# Interface substitutions in a minibinder against the arginine repressor

The target was the arginine repressor of Nanchangia anserum.

Target sequence: MRPEYTERDAVDTPNTKAARQALIVQVISQCKVRSQAHLLELLAEHGISVTQATISRDLYELHATKLRMANGVPYYAFPQMQSTDAQAIKNTAIGALATWSADLLVSSVAKDNFLVLRTPAGGAQLFASTIDNARLDEVLGCVAGDDTILVICASDEAAATLNTSLLRLAMGEIDAID

Starting binder sequence: SPTPAENSRELRRLMRELNYLFVYAPPDERAGRRLLRQYERLLKRVAASDRRQVEFGIEMLRKHIRKIQQ

Modelled complex:
Amino acid sequence: MRPEYTERDAVDTPNTKAARQALIVQVISQCKVRSQAHLLELLAEHGISVTQATISRDLYELHATKLRMANGVPYYAFPQMQSTDAQAIKNTAIGALATWSADLLVSSVAKDNFLVLRTPAGGAQLFASTIDNARLDEVLGCVAGDDTILVICASDEAAATLNTSLLRLAMGEIDAID
Amino acid sequence: SPTPAENSRELRRLMRELNYLFVYAPPDERAGRRLLRQYERLLKRVAASDRRQVEFGIEMLRKHIRKIQQ
């Protein structure tokens, strides 16, 4: 048993599929992973030992693709990580939010630190996932039903600002959310 | 036969694939049709509470495929 946890002890990650896949994303983002065997070696350095079949399934589920360096050497990447620039990654996620808000946002109403969003029937889960993926600083998370999303914001002002920005983004103003 | 939990897990997987296909992937009619077939098979097995979400995915995929064919 460790003597104690620290306030920053997210380091004690459980050995789960979710934790393993999060580590795979981190490793691929930080270096040019040339092969599944190379990925297995890197995961072993972090104390994770799994089969290549497991890694192949993880890469498929994460939508990893192979790109090629100028010298022809292949490496794994994620579609949203074609650039290692954090701003370019965020811009890709905002683009996805703009795409889906234009198609799915029926209404958006702020109340206190909440937004209540409406979508076509069956659309709420997909739209909520795009909101989560956008990693908006003032959004704590969201809950989706069938055609309704409750977005939980850090403050009343954050909710009001996001309400306005999201409606503008849905109308085609690509700079509405930074 | 699949359990309700297995069907729910399959639905979450299909939703992730739908998002990937629409947002990140280049246009790919073959991948769209493959995913559409999986949604259609799942529609036959889902609980009533999930039916609208599955029907939504089917509708979106059919529209997507039609756009590619234009």
């Amino acid at each position: 048993m460790r003597p104690e946890y620290t306030e920053r002890d997210a380091v004690d990650t459980p050995n789960t599929k979710a934790a393993r896949q999060a580590l795979i994303v981190q490793v691929i983002s930080q270096c040019k992973v040339r092969s599944q065997a190379h990925l297995l070696e890197l995961l072993a350095e972090h104390g994770i030992s799994v089969t290549q079949a497991t890694i192949s399934r993880d890469l498929y589920e994460l939508h990893a693709t192979k790109l090629r360096m100028a010298n022809g050497v292949p490496y794994y990447a994620f579609p949203q990580m074609q650039s290692t620039d954090a701003q370019a990654i965020k811009n890709t996620a905002i683009g996805a939010l703009a795409t889906w808000s234009a198609d799915l946002l029926v209404s958006s109403v702020a109340k206190d630190n909440f937004l209540v969003l409406r979508t076509p029937a069956g659309g709420a889960q997909l739209f909520a996932s795009t909101i989560d993926n956008a990693r908006l600083d003032e959004v704590l998370g969201c809950v989706a039903g069938d055609d309704t999303i409750l977005v939980i914001c850090a403050s009343d002002e954050a909710a009001a600002t996001l309400n306005t920005s999201l409606l503008r983004l849905a109308m085609g103003e690509i700079d509405a959310i930074d | 036969s699949p359990t309700p939990a297995e069907n729910s897990r399959e639905l979450r997987r299909l939703m992730r694939e739908l998002n990937y296909l629409f947002v990140y992937a280049p246009p790919d009619e073959r991948a769209g049709r493959r995913l559409l077939r999986q949604y259609e098979r799942l529609l036959k097995r889902v609980a009533a509470s999930d039916r609208r979400q599955v029907e939504f995915g089917i509708e979106m995929l059919r529209k997507h495929i039609r756009k590619i064919q234009q």

Every structure and binding outcome here came from computation rather than experiment.

## Binder helices 1 and 3 around target Gly122, Asp146 and Trp100

The takeaway for the first candidate, p.Phe56His, was that predicted binding deteriorated. Phe56, on binder helix 3, had rested against target Leu104, Gly122 and Gly123, whereas the histidine variant could not be placed reliably. Glycines leave backbone exposed for a flat ring to cover, and the smaller, more polar histidine probably suited that patch less well. The starting design remained the running best.

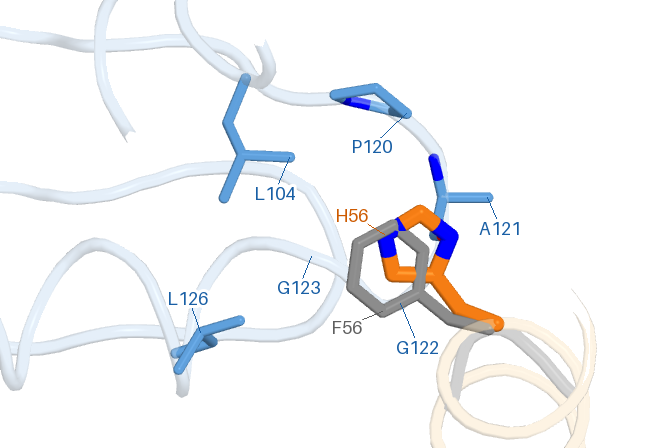
Binder p.Phe56His is laid onto the earlier pose, with the old side chain gray, the new one orange, and target residues including Leu104, Gly122 and Gly123 blue. In every panel, a dashed line is a polar contact in that particular model; some don't hold up in repeat predictions, and the text doesn't count them.

Given p.Glu17Asp and p.Arg52Asp, the binder was expected to bind about as before. Glu17 on helix 1 had only grazed target His63, while Arg52 on helix 3 had formed a salt bridge with target Asp146. Reversing that charge might have seemed costly, and the uncertain pose left the tolerance unexplained. Neither substitution was kept.

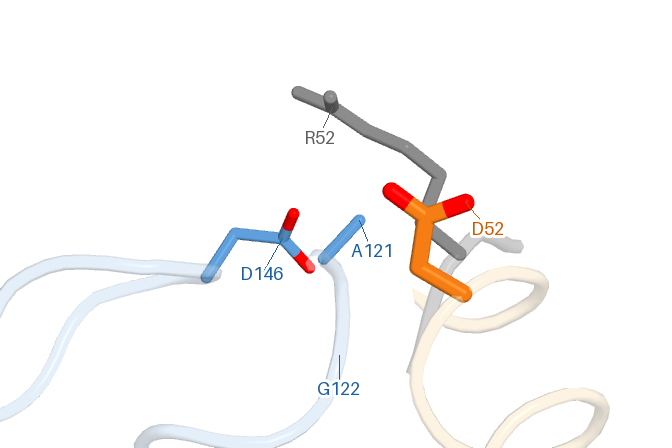
Binder p.Arg52Asp is shown beside target Ala121, Gly122 and Asp146.

The predicted consequence of p.Arg52Lys with p.Phe56Ile was weakened binding. No dependable pose emerged. Lysine retained the positive charge that had paired with target Asp146, while isoleucine replaced the ring over target Gly122 and Gly123 with a branched side chain. Losing the ring seemed the likelier cause, although the two effects were not separated. Both were dropped.

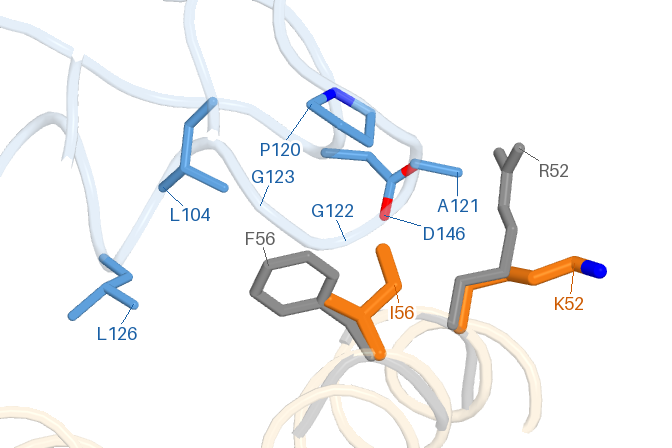
Binder p.Phe56Ile and p.Arg52Lys are laid onto the earlier pose near target Leu104, Gly122, Gly123 and Asp146.

For p.Asn19Glu, the takeaway was poorer modelled binding. Asn19 on binder helix 1 had hydrogen-bonded to target Trp100, and the variant had no well-defined placement. Glutamate's extra length or negative charge may have fitted poorly there, and Asn19 stayed.

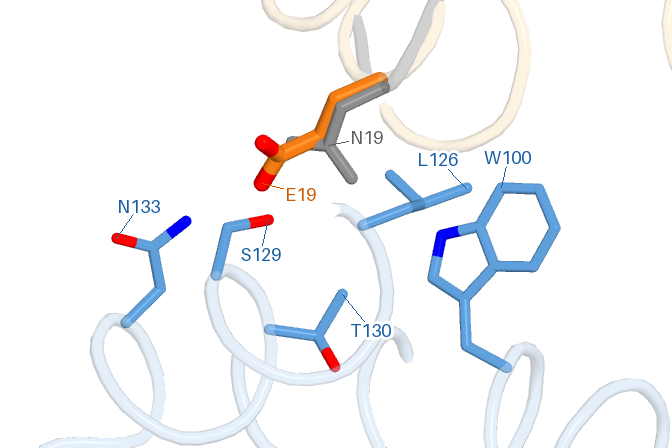
Binder p.Asn19Glu is overlaid on the earlier pose near target Trp100, Leu126 and Ser129.

With p.Asn19His and p.Phe56Thr, the binder was predicted to bind the target worse. The pair altered both the hydrogen-bond partner of target Trp100 and the ring against target Leu104, and the resulting pose was unreliable. Threonine was plausibly too small to cover that patch, but histidine could also have contributed. The running best was unchanged.

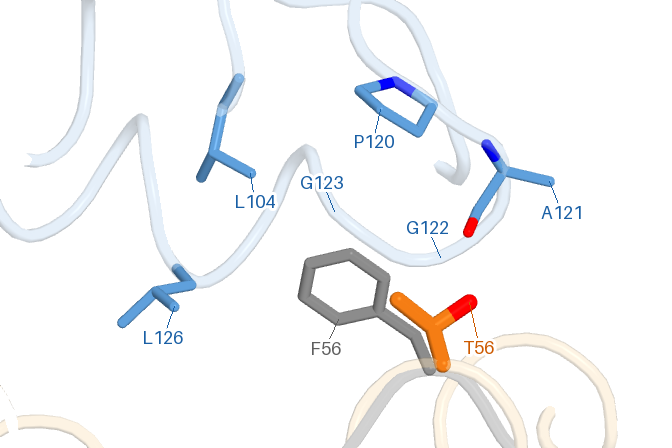
Binder p.Phe56Thr is laid onto the earlier pose beside target Leu104, Gly122, Gly123 and Leu126.

## The surface around target Trp100 and Leu126

The computed consequence of p.His64Tyr was greatly strengthened binding. His64, late in binder helix 3, had made no steady contact, but Tyr64 lay against target Trp100. The larger ring probably reached a surface well suited to aromatic packing.

The pose also shifted. Binder Phe22 gained target Leu126, and binder Val23 gained target Ser129 and Asn133. Binder Met15 left target Gln125, and binder Arg52 lost its salt bridge to target Asp146. Some of the benefit may therefore have come from reseating the whole binder. This candidate became the running best.

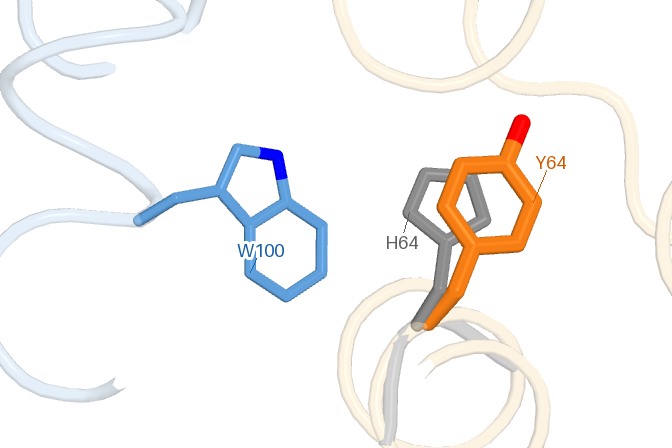
Binder p.His64Tyr is shown with target Trp100, the old binder laid onto the new pose.

The takeaway for p.Pro27Met with p.Phe56His was that predicted binding deteriorated sharply. Pro27, in a binder loop, had no lasting target contact, while Phe56 in the running best covered target Leu126 as well as Leu104, Gly122 and Gly123. The variant could not be positioned with confidence. Histidine had already been unfavorable alone, and removing proline may also have loosened the loop. Neither was retained.

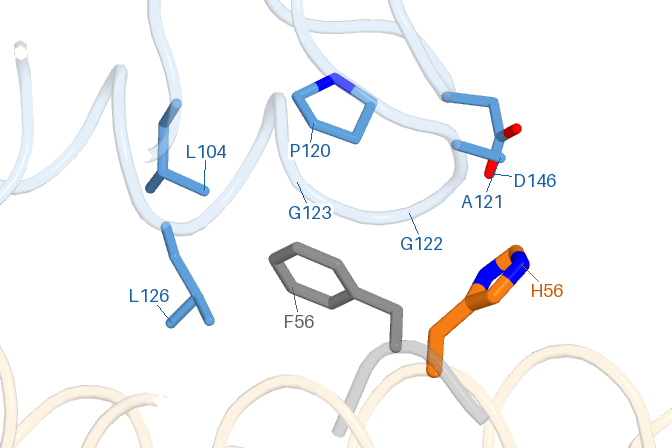
Binder p.Phe56His is shown among target Leu104, Gly122, Gly123 and Leu126.

## The end of binder helix 1 and neighboring helix 3

Given p.Tyr20Ser, the binder was expected to bind far worse. Binder Tyr20 had only brushed target Pro79, and serine made no steady contact, so the contacts did not explain a loss this large. The ring may have supported the binder's own structure. Tyr20 was kept.

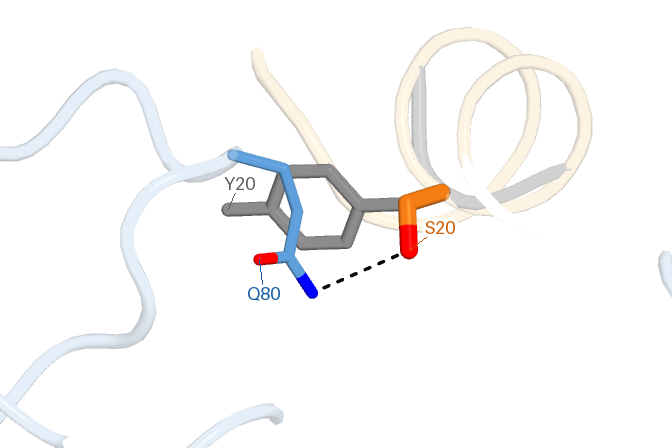
Binder p.Tyr20Ser is shown near target Gln80, the old binder laid onto the new pose.

The modelled consequence of p.Phe22Val with p.Phe56Tyr was greatly weakened binding. Binder Phe22 had lain against target Trp100 and Leu126, sharing the latter with binder Phe56, and the variant yielded no trustworthy pose. Valine removed one ring, while tyrosine added a hydroxyl that may have been hard to bury. Either could have been responsible, and both were discarded.

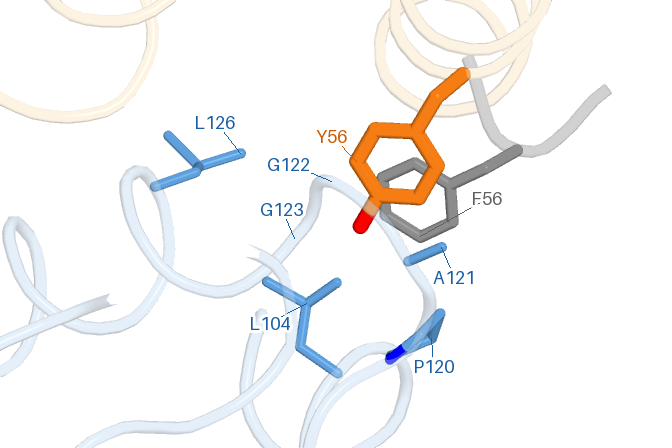
Binder p.Phe56Tyr is shown against target Leu104, Gly122, Gly123 and Leu126.

## The target loops at Gly122 and Asp146

For p.Tyr24Gln with p.Arg52Tyr, the takeaway was that predicted binding improved. Binder Arg52 had contacted only target Ala121, whereas Tyr52 lay across Ala121, Gly122 and Asp146 and hydrogen-bonded to Asp146. In the binder loop, Tyr24 had leaned on target Asn133, while Gln24 just reached target Gln80.

Binder Met15 regained target Gln125, and binder Asn19 settled against target Leu126 and Ser129 as binder Val23 left Ser129. Tyrosine's ring and hydroxyl plausibly suited a small-residue loop next to a carboxylate, though neither substitution was tested alone. Both entered the running best.

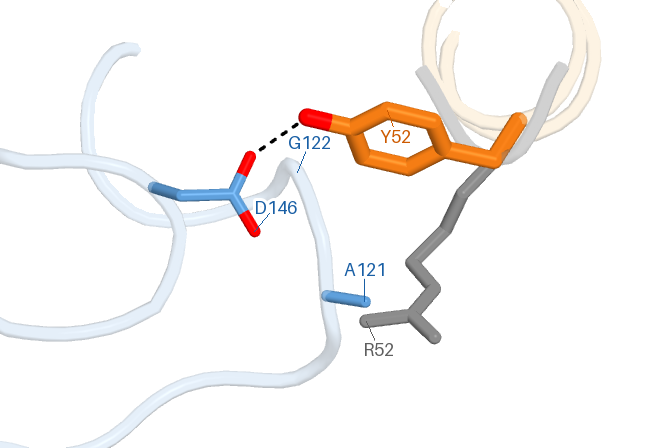
Binder p.Arg52Tyr is shown with target Ala121, Gly122 and Asp146.

With p.Lys44Pro and p.Gln53Arg, the binder was predicted to bind the target better. Binder Gln53 had touched target Gly122 and hydrogen-bonded to its backbone, and Arg53 instead formed a salt bridge with target Asp146. Position 44 on binder helix 2 had no steady contact before or after.

Binder Lys63 gained target Trp100, while binder Phe22 lost a backbone hydrogen bond to that tryptophan and binder Met15 again left target Gln125. The new charge pair was a plausible explanation, but proline might have helped through the binder's shape. Both substitutions were carried forward.

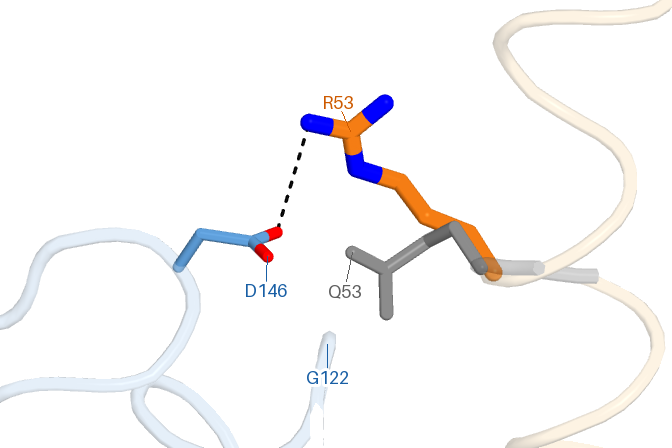
Binder p.Gln53Arg is shown beside target Gly122 and Asp146.

## Binder helix 1 against target Leu126

The predicted consequence of p.Asn19Glu with p.Phe22Leu was much weaker binding. Local contacts survived: binder Glu19 still met target Leu126 and Ser129, and binder Leu22 still met target Trp100 and Leu126, adding a backbone hydrogen bond to Trp100. Binder Phe56 and Lys63 even gained packing with target Pro120 and Asp103, respectively.

However, binder Val23, Gln24 and Ala25 lost their respective contacts with target Ala96, Gln80 and Thr92. The end of helix 1 and its loop may have sat less snugly, and glutamate had already been unfavorable alone. The pair was rejected.

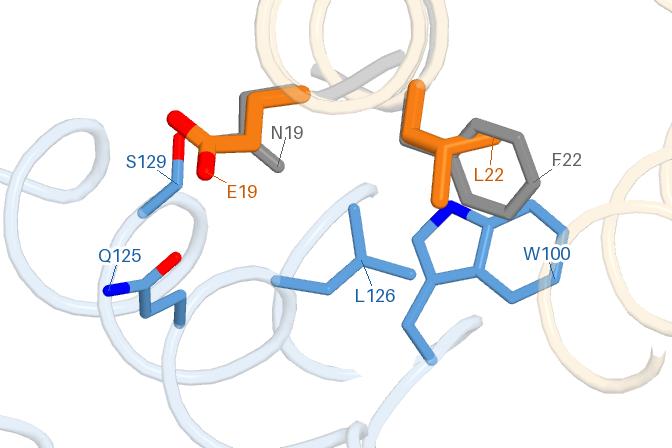
Binder p.Phe22Leu and p.Asn19Glu are shown with target Trp100, Gln125, Leu126 and Ser129.

## The binder loop leading into helix 3

The takeaway for p.Val46Ala was that computed binding held steady. Neither side chain at this binder loop position engaged the target consistently, which probably explained the tolerance. The light contact between binder Gln24 and target Gln80 disappeared. The substitution was not adopted.

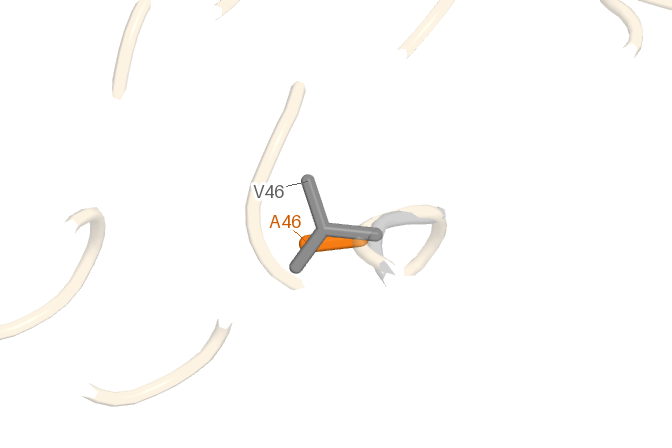
Binder p.Val46Ala is shown with the old binder laid onto the new pose and no target residue near enough to draw.

Given p.Ala47Ser and p.Asp50Glu, the binder was expected to bind much the same. These mild changes, in the loop and at the start of helix 3, involved no steady target contact before or after. Binder Gln24 again lost target Gln80, suggesting that this contact mattered little. The running best stood.

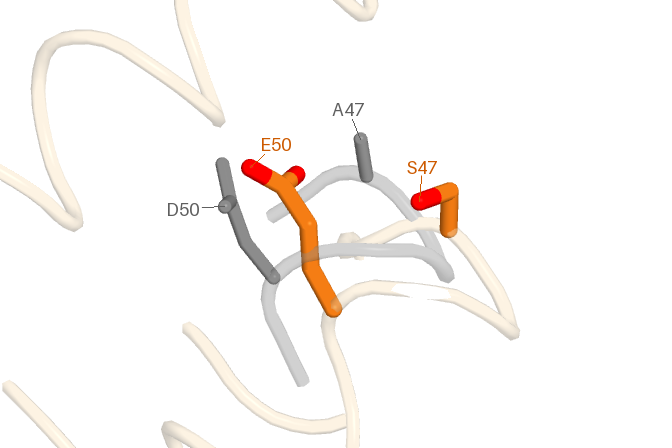
Binder p.Ala47Ser and p.Asp50Glu are shown with no target residue close enough to draw.

## Binder positions facing target Trp100 and Leu104

The modelled consequence of p.Phe22Tyr with p.Phe56Arg was severely weakened binding. Between them, the two binder rings had covered target Trp100, Leu104, Gly122, Gly123 and Leu126, and the variant's pose was uncertain. Adding a hydroxyl and a charge probably clashed with this largely nonpolar surface, though their shares were unknown. Both phenylalanines stayed.

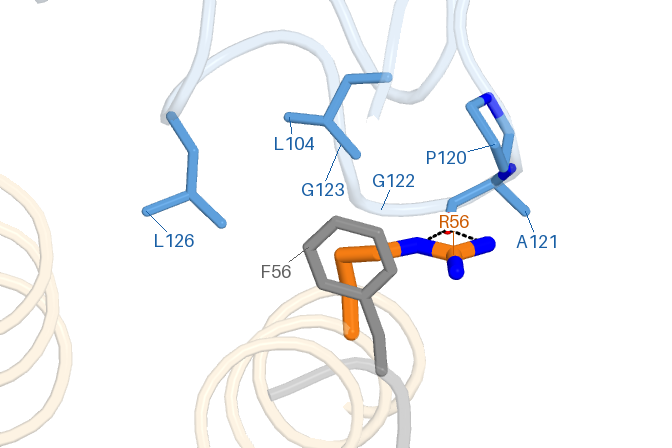
Binder p.Phe56Arg is shown near target Leu104, Gly122, Gly123 and Leu126.

For p.Tyr64Asp, the takeaway was a steep fall in predicted binding. Binder Tyr64 had rested on target Trp100, and the aspartate variant had no reliable placement. A short, charged side chain presumably could not replace that packing, consistent with the earlier advantage of tyrosine over the smaller histidine. Tyr64 was retained.

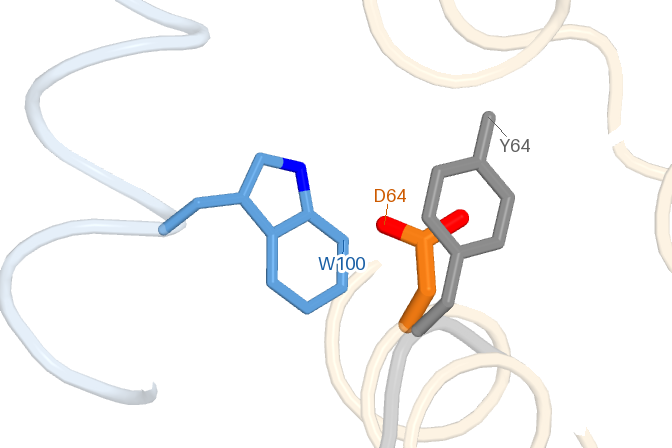
Binder p.Tyr64Asp is shown beside target Trp100.

## The whole interface

The best design overall carried p.Tyr24Gln, p.Lys44Pro, p.Arg52Tyr, p.Gln53Arg and p.His64Tyr. It was predicted to bind far better than the start, with a confidently modelled interface.

Final binder sequence: SPTPAENSRELRRLMRELNYLFVQAPPDERAGRRLLRQYERLLPRVAASDRYRVEFGIEMLRKYIRKIQQ

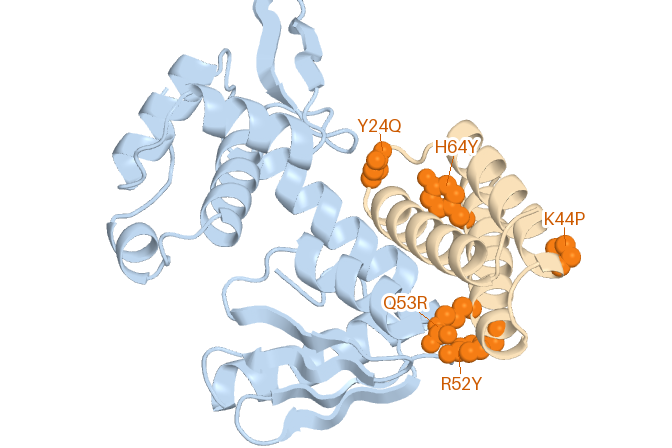
The final complex is shown with the target pale blue, the binder pale orange, and side chains that differ from the start as orange spheres.

The predictions favored aromatic and hydrophobic cover over target Trp100, Leu104, Leu126, Gly122 and Gly123, supplied by binder Phe22, Phe56, Met60 and Tyr64. Single substitutions supported phenylalanine at 56 and tyrosine at 64. Phe22 was changed only in pairs, and Met60 was never varied.

At target Asp146, the favored arrangement was a hydrogen-bonding tyrosine at binder position 52 beside arginine at 53, although each arrived with another substitution. Binder Lys63 and Lys67 formed further salt bridges with target Asp103 but went untested. On binder helix 1, the predictions favored keeping neutral Asn19 and bulky Tyr20.

The binder changes to avoid were glutamate at 19, serine at 20, aspartate at 64 and every tested replacement of Phe22 or Phe56, as all candidates carrying them had poorer predicted binding. Mild changes at 46, 47 and 50 made little predicted difference.